The target is a DUF1877 family protein from Streptosporangiales: MGVLVDYFLIDSDQAAERILASGPAGARLPYLDCKGWLDDPDDLAAELSGRDPSEFGRCLPVADDEESSGVDRVPDEVVAALAAVDDSRLREYADDELLADYERERVTGLRDLAREAVSLGQGMYRWTCV

Starting antibody Fv, with heavy (H:) and light (L:) chains each numbered sequentially: VH: QVQLVESGPEMRKPGESLKISCKTSGYDFTKHNLAWVRQLPGKGLQWMGIIYPLFSDTRYHPSVQGHVTMSTDSSLTTAYLQWSSLKASDTGIYYCARVIQYIPGSHALDSWGQGTLVTVSS VL: DIQLTQSPDSLAVSLGERATINCKSSQSIDYNIASSGSLAWYQHKSGQPPKLLFFWTDIRASGVSDRFSGSGSGTDFTLTIDNLQAEDVALYYCQHGSFSTTNFGQGTKLEIK

Here is the predicted structure of the unmutated complex.
Amino acid sequence: MGVLVDYFLIDSDQAAERILASGPAGARLPYLDCKGWLDDPDDLAAELSGRDPSEFGRCLPVADDEESSGVDRVPDEVVAALAAVDDSRLREYADDELLADYERERVTGLRDLAREAVSLGQGMYRWTCV
Amino acid sequence: QVQLVESGPEMRKPGESLKISCKTSGYDFTKHNLAWVRQLPGKGLQWMGIIYPLFSDTRYHPSVQGHVTMSTDSSLTTAYLQWSSLKASDTGIYYCARVIQYIPGSHALDSWGQGTLVTVSS
Amino acid sequence: DIQLTQSPDSLAVSLGERATINCKSSQSIDYNIASSGSLAWYQHKSGQPPKLLFFWTDIRASGVSDRFSGSGSGTDFTLTIDNLQAEDVALYYCQHGSFSTTNFGQGTKLEIK
Repeated sequence: MGVLVDYFLIDSDQAAERILASGPAGARLPYLDCKGWLDDPDDLAAELSGRDPSEFGRCLPVADDEESSGVDRVPDEVVAALAAVDDSRLREYADDELLADYERERVTGLRDLAREAVSLGQGMYRWTCV
Repeated sequence: QVQLVESGPEMRKPGESLKISCKTSGYDFTKHNLAWVRQLPGKGLQWMGIIYPLFSDTRYHPSVQGHVTMSTDSSLTTAYLQWSSLKASDTGIYYCARVIQYIPGSHALDSWGQGTLVTVSS
Repeated sequence: DIQLTQSPDSLAVSLGERATINCKSSQSIDYNIASSGSLAWYQHKSGQPPKLLFFWTDIRASGVSDRFSGSGSGTDFTLTIDNLQAEDVALYYCQHGSFSTTNFGQGTKLEIK
């Protein structure tokens, strides 16, 4: 299980090509380290918001080197739902799911990054590398 | 022109309440987070916490958690810092500052208020 | 929590010479926004509010003279002031910030020798 997973913000899909080779860290972008966390965030958004999973789309591929790395866009409705989650709900979820500290950190970080995406009017993207 | 204008100097006794303000102008209040930073006598700058106006939410530094309340009024583009019960150790200068856009989570502060001197003594 | 230690606590430098201020972090700053975050520098002159000099280690804030430079990586960061001028007398602070934590260094006092 050595899959790199980084979430980050950029203005548009067109900028994703510059991210493929080395990820957001190599491109000197802020990122959230979610190594090994392959689940799409649509199910998390549904669980945290208590909304029907059918309301949320899956991540959309926007760049791919056809070998080891790819960049997906997180759908705007998923980002909006994550951004709306308050600390009380995050704590409840983390307790109910018996999350370890690093898992709590990345779930909270994903919510915080989603809030930044809404505030900045940017898209949220996920870089994966095997 | 971005400006953060803080309320004037305050003198209080221990146990009294206080609410100070930070009026902002020259930018969209909801587009930037806002922080409070203090400087106690003989000390350097100390982070107190951050306000997220768009989400009506706050994060406090542990050293002030439960002792202060941070809030905003978006219609007045104003942030507030308040104490329900002041201590003599609260004596110091309190700055509000705007968090830079562009760098999620950096918490760099690109515009600062003038500072509010708070003096708490018997 | 990431602790920042500045060195020296104070220094005196002759006009026109180079001043160097160091900031060392207790953990590597690698731009993971949930934990290690990024580093910034401030100038705090007597009677004025602090002024942002650099963020993201070496990105210059608006209105900052090109006599100033920020550099570093990992745990070791440097603010350099070339051709020191009288108006550079101030306290200088480094700061890290992430979603989870934010702290300042203890400050460095710069004086003219």

All structures and binding effects here are predicted by computation, not measured in a laboratory.

## Round 1

True or false: H:P104H/L:Y31L/L:N32S/L:F99V weakens binding.

Prediction: True, greatly, so the starting design remains the template for further replacements. Originally, H:Pro104 nestles against target Leu9, Pro30, Glu116 and Leu120, L:Tyr31 and L:Asn32 hydrogen-bond to the target's backbone, and L:Phe99 covers the helix at Asp112, Leu113 and Glu116. The variant has no reliable pose, and no single replacement can be blamed.

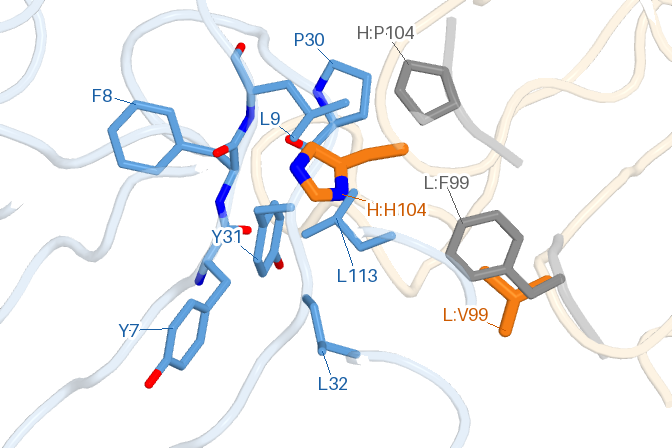
H:P104H and L:F99V overlaid on the earlier pose near Leu9, Pro30 and Leu113, with old side chains gray, new ones orange and target residues blue. Throughout, dashed lines are the polar contacts of just the one model drawn; the text goes by what most predictions agree on, which may be fewer bonds.

## Round 2

Would H:Q101H/H:P104I/L:Y31L/L:N32R strengthen the grip?

Prediction: No, it weakens it sharply. H:Gln101 loses its defined place against target Leu120 as the whole pose becomes uncertain. Isoleucine keeps H:104 hydrophobic but lacks proline's loop-stiffening ring, one possible cause among several.

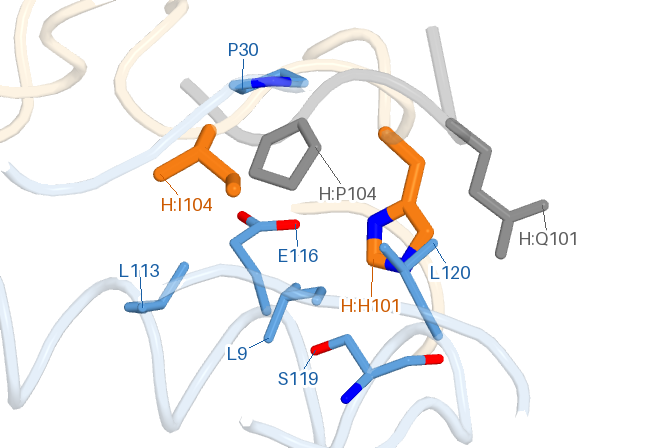
H:P104I and H:Q101H near target Leu9, Pro30 and Leu120.

## Round 3

If I introduce H:F55Y, does binding go down?

Prediction: Yes, it drops. H:Phe55 lies against target Ala83, Arg115 and Val118, and tyrosine lets go of Val118. The added hydroxyl may suit that nonpolar neighbor poorly.

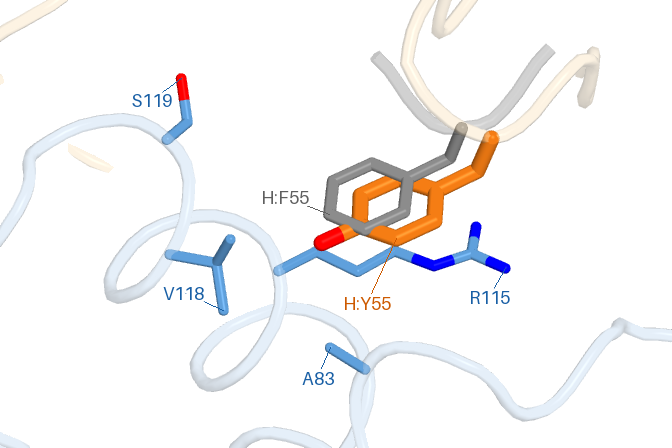
H:F55Y near target Ala83, Arg115 and Val118.

## Round 4

True or false: H:R59Y makes a weaker binder.

Prediction: True, much weaker. H:Arg59 forms salt bridges with target Asp87 and Asp112, despite nearby Arg111. Neutral tyrosine cannot, and no dependable pose emerges, suggesting that this charge anchors the antibody.

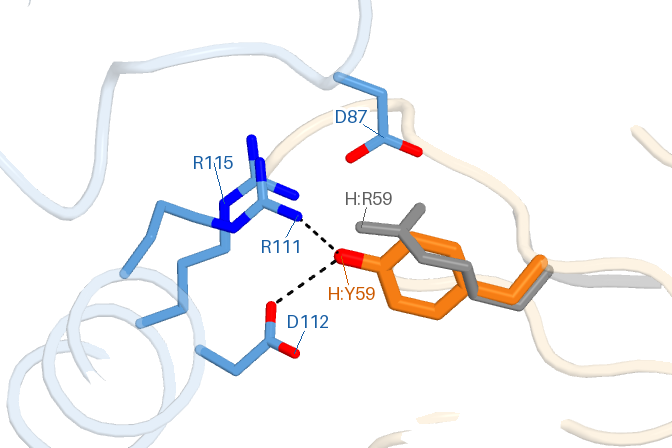
H:R59Y near target Asp87, Arg111 and Asp112.

## Round 5

Would H:Y102L/L:Y31L/L:N32G/L:A34G tighten binding?

Prediction: No, it loosens considerably. H:Tyr102 has no lasting contact to lose, but the light-chain residues meet target Tyr31, Asp33 and Glu105. Glycines might make their loop too flexible, though the uncertain pose leaves the cause open.

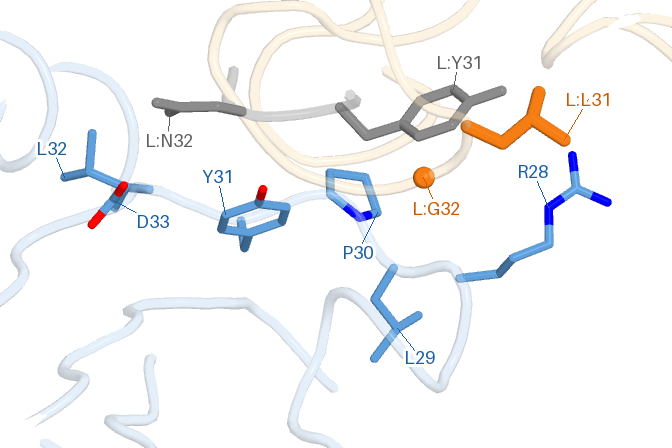
L:N32G and L:Y31L overlaid on the earlier pose beside target Arg28 through Asp33.

## Round 6

If I introduce L:Y31G, does binding fall?

Prediction: No, it rises, and this variant becomes the template. Glycine keeps the backbone hydrogen bond to target Tyr31, which needs no side chain. Elsewhere, the H:Gly105 backbone gains a hydrogen bond to Glu116. Removing the ring may let the loops settle better.

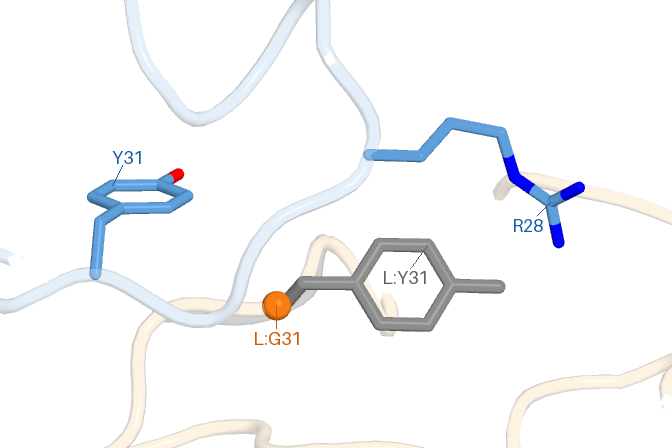
L:Y31G near target Arg28 and Tyr31.

## Round 7

True or false: H:Y52W/L:I33N/L:A34V weakens binding.

Prediction: False, it strengthens it, giving a new template. H:Trp52 reaches target Arg115, which tyrosine did not steadily touch. L:Val34, in place of an alanine facing Glu105, takes over L:Ile33's contacts with Pro30, Tyr31 and Leu32, backbone hydrogen bond included. L:Asn33 touches only Tyr31, and L:Gly31 loses its bond.

Meanwhile H:Asp57, already paired with Arg115, adds a salt bridge to Arg111 and a hydrogen bond to the Asp87 backbone. The credit cannot be divided among these replacements.

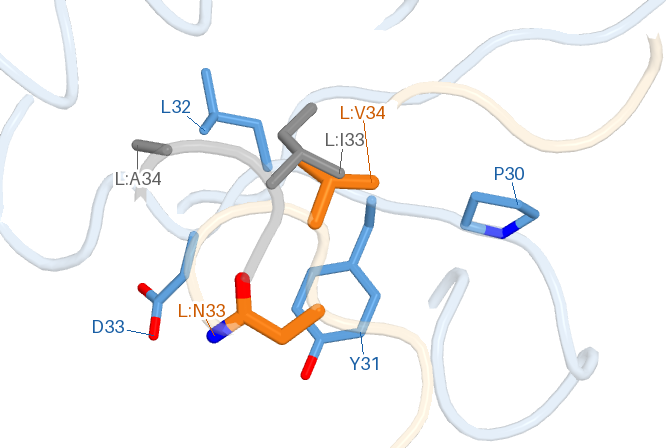
L:I33N and L:A34V near target Pro30, Tyr31 and Leu32, with the old binder overlaid on the new pose.

## Round 8

Would H:F55L/H:Q101N/H:Y102V/L:S35D improve the grip?

Prediction: No, it becomes far weaker, with no trustworthy pose. Smaller heavy-chain residues may fall short of target Val118 and Leu120, while L:35, which grazes Asp33, acquires a potentially repulsive charge.

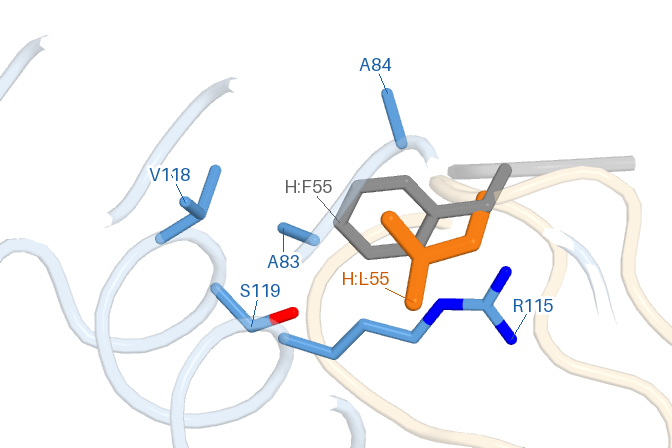
H:F55L overlaid on the earlier pose near target Ala83, Arg115 and Val118.

## Round 9

If I introduce H:D57N, does binding go down?

Prediction: Yes, steeply. Asparagine has nearly the same shape but cannot form salt bridges with target Arg111 and Arg115, and the pose becomes unreliable. The negative charge appears essential, even with Asp87 close by.

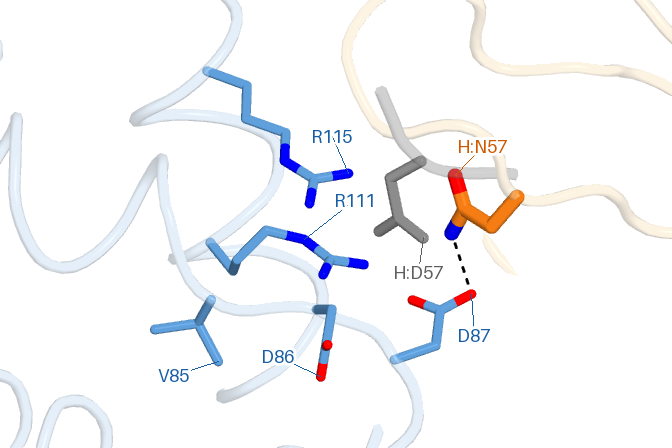
H:D57N near target Asp87, Arg111 and Arg115.

## Round 10

True or false: H:K31I/H:F55Y/H:Y102L/L:F99L makes a weaker binder.

Prediction: True, it is weaker. H:31 still only brushes target Ser119, H:Leu102 sits more firmly against Leu120, and H:Tyr55 trades Val118 for Ala84. L:Leu99 keeps Gly109 but loses Asp112 and Leu113, so reduced helix coverage may contribute.

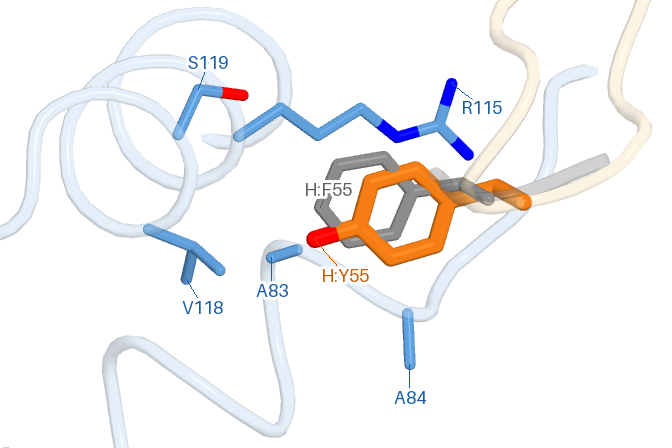
H:F55Y near target Ala83, Ala84, Arg115 and Val118.

## Round 11

Would H:L54G strengthen binding?

Prediction: No, it weakens it. H:Leu54 only skims target Val118 and Ser119, and glycine loses even that. Either this light contact matters or glycine loosens the loop carrying H:Asp57.

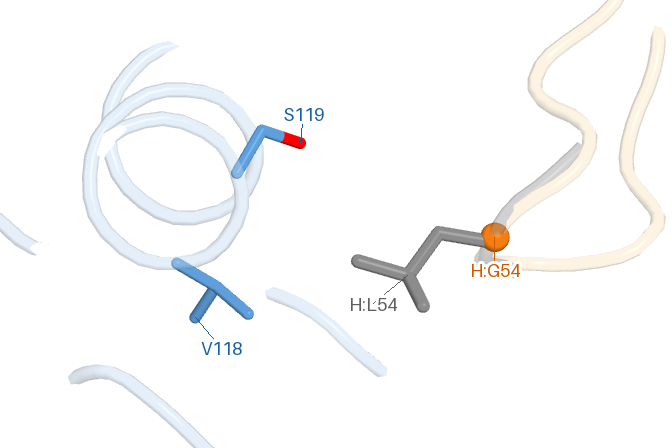
H:L54G near target Val118 and Ser119.

## Round 12

If I introduce H:N33R/H:D57N/L:N33L/L:S35A, does binding drop?

Prediction: Yes, heavily. H:Arg33 gains a salt bridge to target Glu116, but H:Asn57 forfeits those to Arg111 and Arg115. L:Leu33 stays against Tyr31, while L:Ala35 slips out of contact. The pose shifts, separating H:Arg59 from Asp112. Round 9 suggests that H:D57N alone could explain the decline.

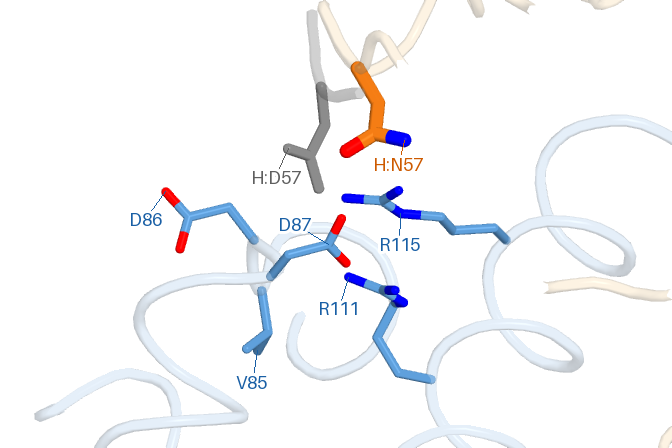
H:D57N beside target Asp86, Asp87, Arg111 and Arg115.

## Round 13

True or false: L:F99E weakens binding.

Prediction: True, binding declines. Glutamate retains target Gly109 but gives up the ring's snug fit with Asp112 and Leu113. It also brings negative charge beside Asp112, probably adding repulsion.

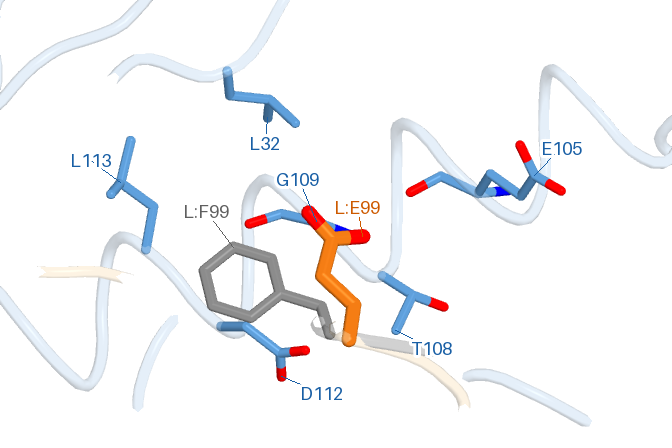
L:F99E near target Gly109, Asp112 and Leu113.

## Round 14

Would H:N33R/H:F55L/H:T58I/H:P104Q strengthen the grip?

Prediction: No, it weakens it greatly. H:Arg33 again pairs with target Glu116, and H:Tyr102 reaches Leu9 and Pro30. However, H:Leu55 retains only Arg115, H:Ile58 loses threonine's faint touch on Asp87, and H:Gln104 abandons proline's contacts. H:Asp57 also parts from Arg111 and the Asp87 backbone. These losses apparently outweigh the gains.

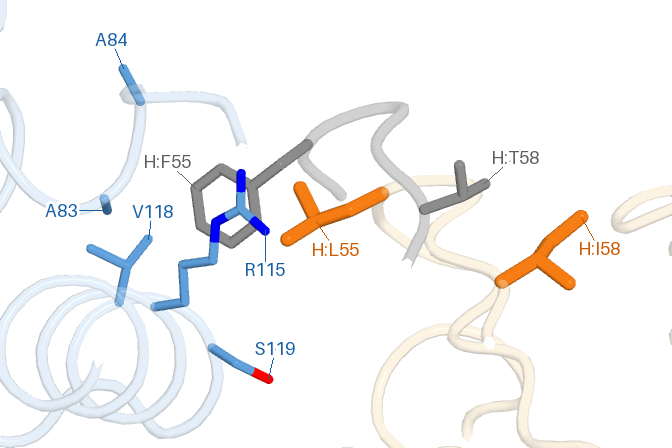
H:F55L and H:T58I with target Ala83, Arg115 and Val118.

## Round 15

If I introduce H:F55Y/H:Q101L/H:I103L/L:N32F, does binding go down?

Prediction: No, it goes up, and this variant becomes the template. H:Leu101 touches target Ser119 as well as Leu120, and H:Leu103 rests on Pro30, which isoleucine only grazed. L:Phe32 gives up a hydrogen bond to Leu29 but spreads across Arg28 through Tyr31, keeping its backbone bond to Tyr31.

Elsewhere, the H:Lys31 backbone bonds to Ser119 and L:Asp58 pairs with Arg28, while L:Phe99 loses Leu113. H:Tyr55 again trades Val118 for Ala84. Since H:F55Y hurt on its own in round 3, the other replacements may be offsetting it.

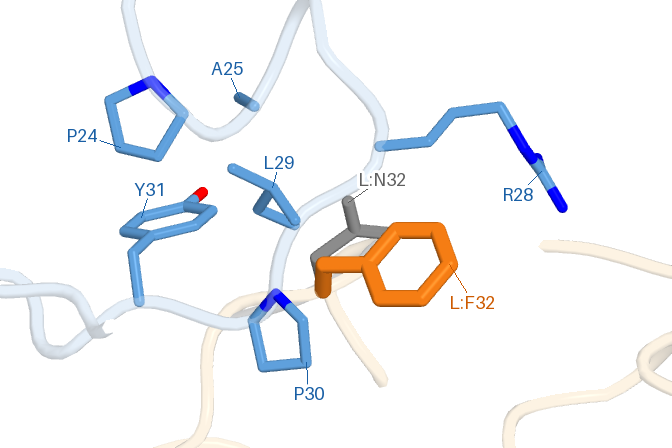
L:N32F beside target Arg28, Leu29, Pro30 and Tyr31.

## What the target wants

The best design combines rounds 6, 7 and 15 and is predicted to bind far better than the start: VH: QVQLVESGPEMRKPGESLKISCKTSGYDFTKHNLAWVRQLPGKGLQWMGIIWPLYSDTRYHPSVQGHVTMSTDSSLTTAYLQWSSLKASDTGIYYCARVILYLPGSHALDSWGQGTLVTVSS VL: DIQLTQSPDSLAVSLGERATINCKSSQSIDGFNVSSGSLAWYQHKSGQPPKLLFFWTDIRASGVSDRFSGSGSGTDFTLTIDNLQAEDVALYYCQHGSFSTTNFGQGTKLEIK

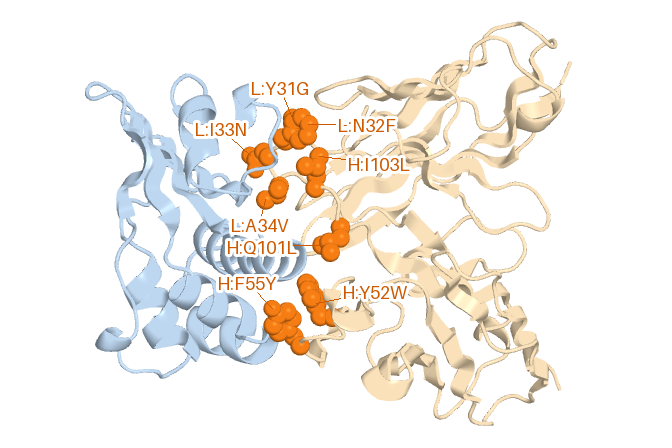
The final complex, target pale blue and binder pale orange, with side chains that differ from the start as orange spheres.

The predictions favor complementary charges above all: aspartate at H:57 for target Arg111 and Arg115, and arginine at H:59 for Asp87. Neutral replacements at either position are very costly.

Around Leu9, Pro30 and Leu120, they favor a nonpolar surface, with H:Pro104 retained and leucines at H:101 and H:103. Along Arg28 through Leu32, they favor backbone pairing with Tyr31, supplied by L:Phe32 and L:Val34, alongside a small L:Gly31. Against the helix, they favor aromatic rings at H:52, H:55 and L:99. Of the adopted replacements, only L:Y31G shows a predicted benefit in isolation.

The predictions argue against negative charge at L:99, stripping the H:54 side chain, and sacrificing the established salt bridges for a new one to Glu116.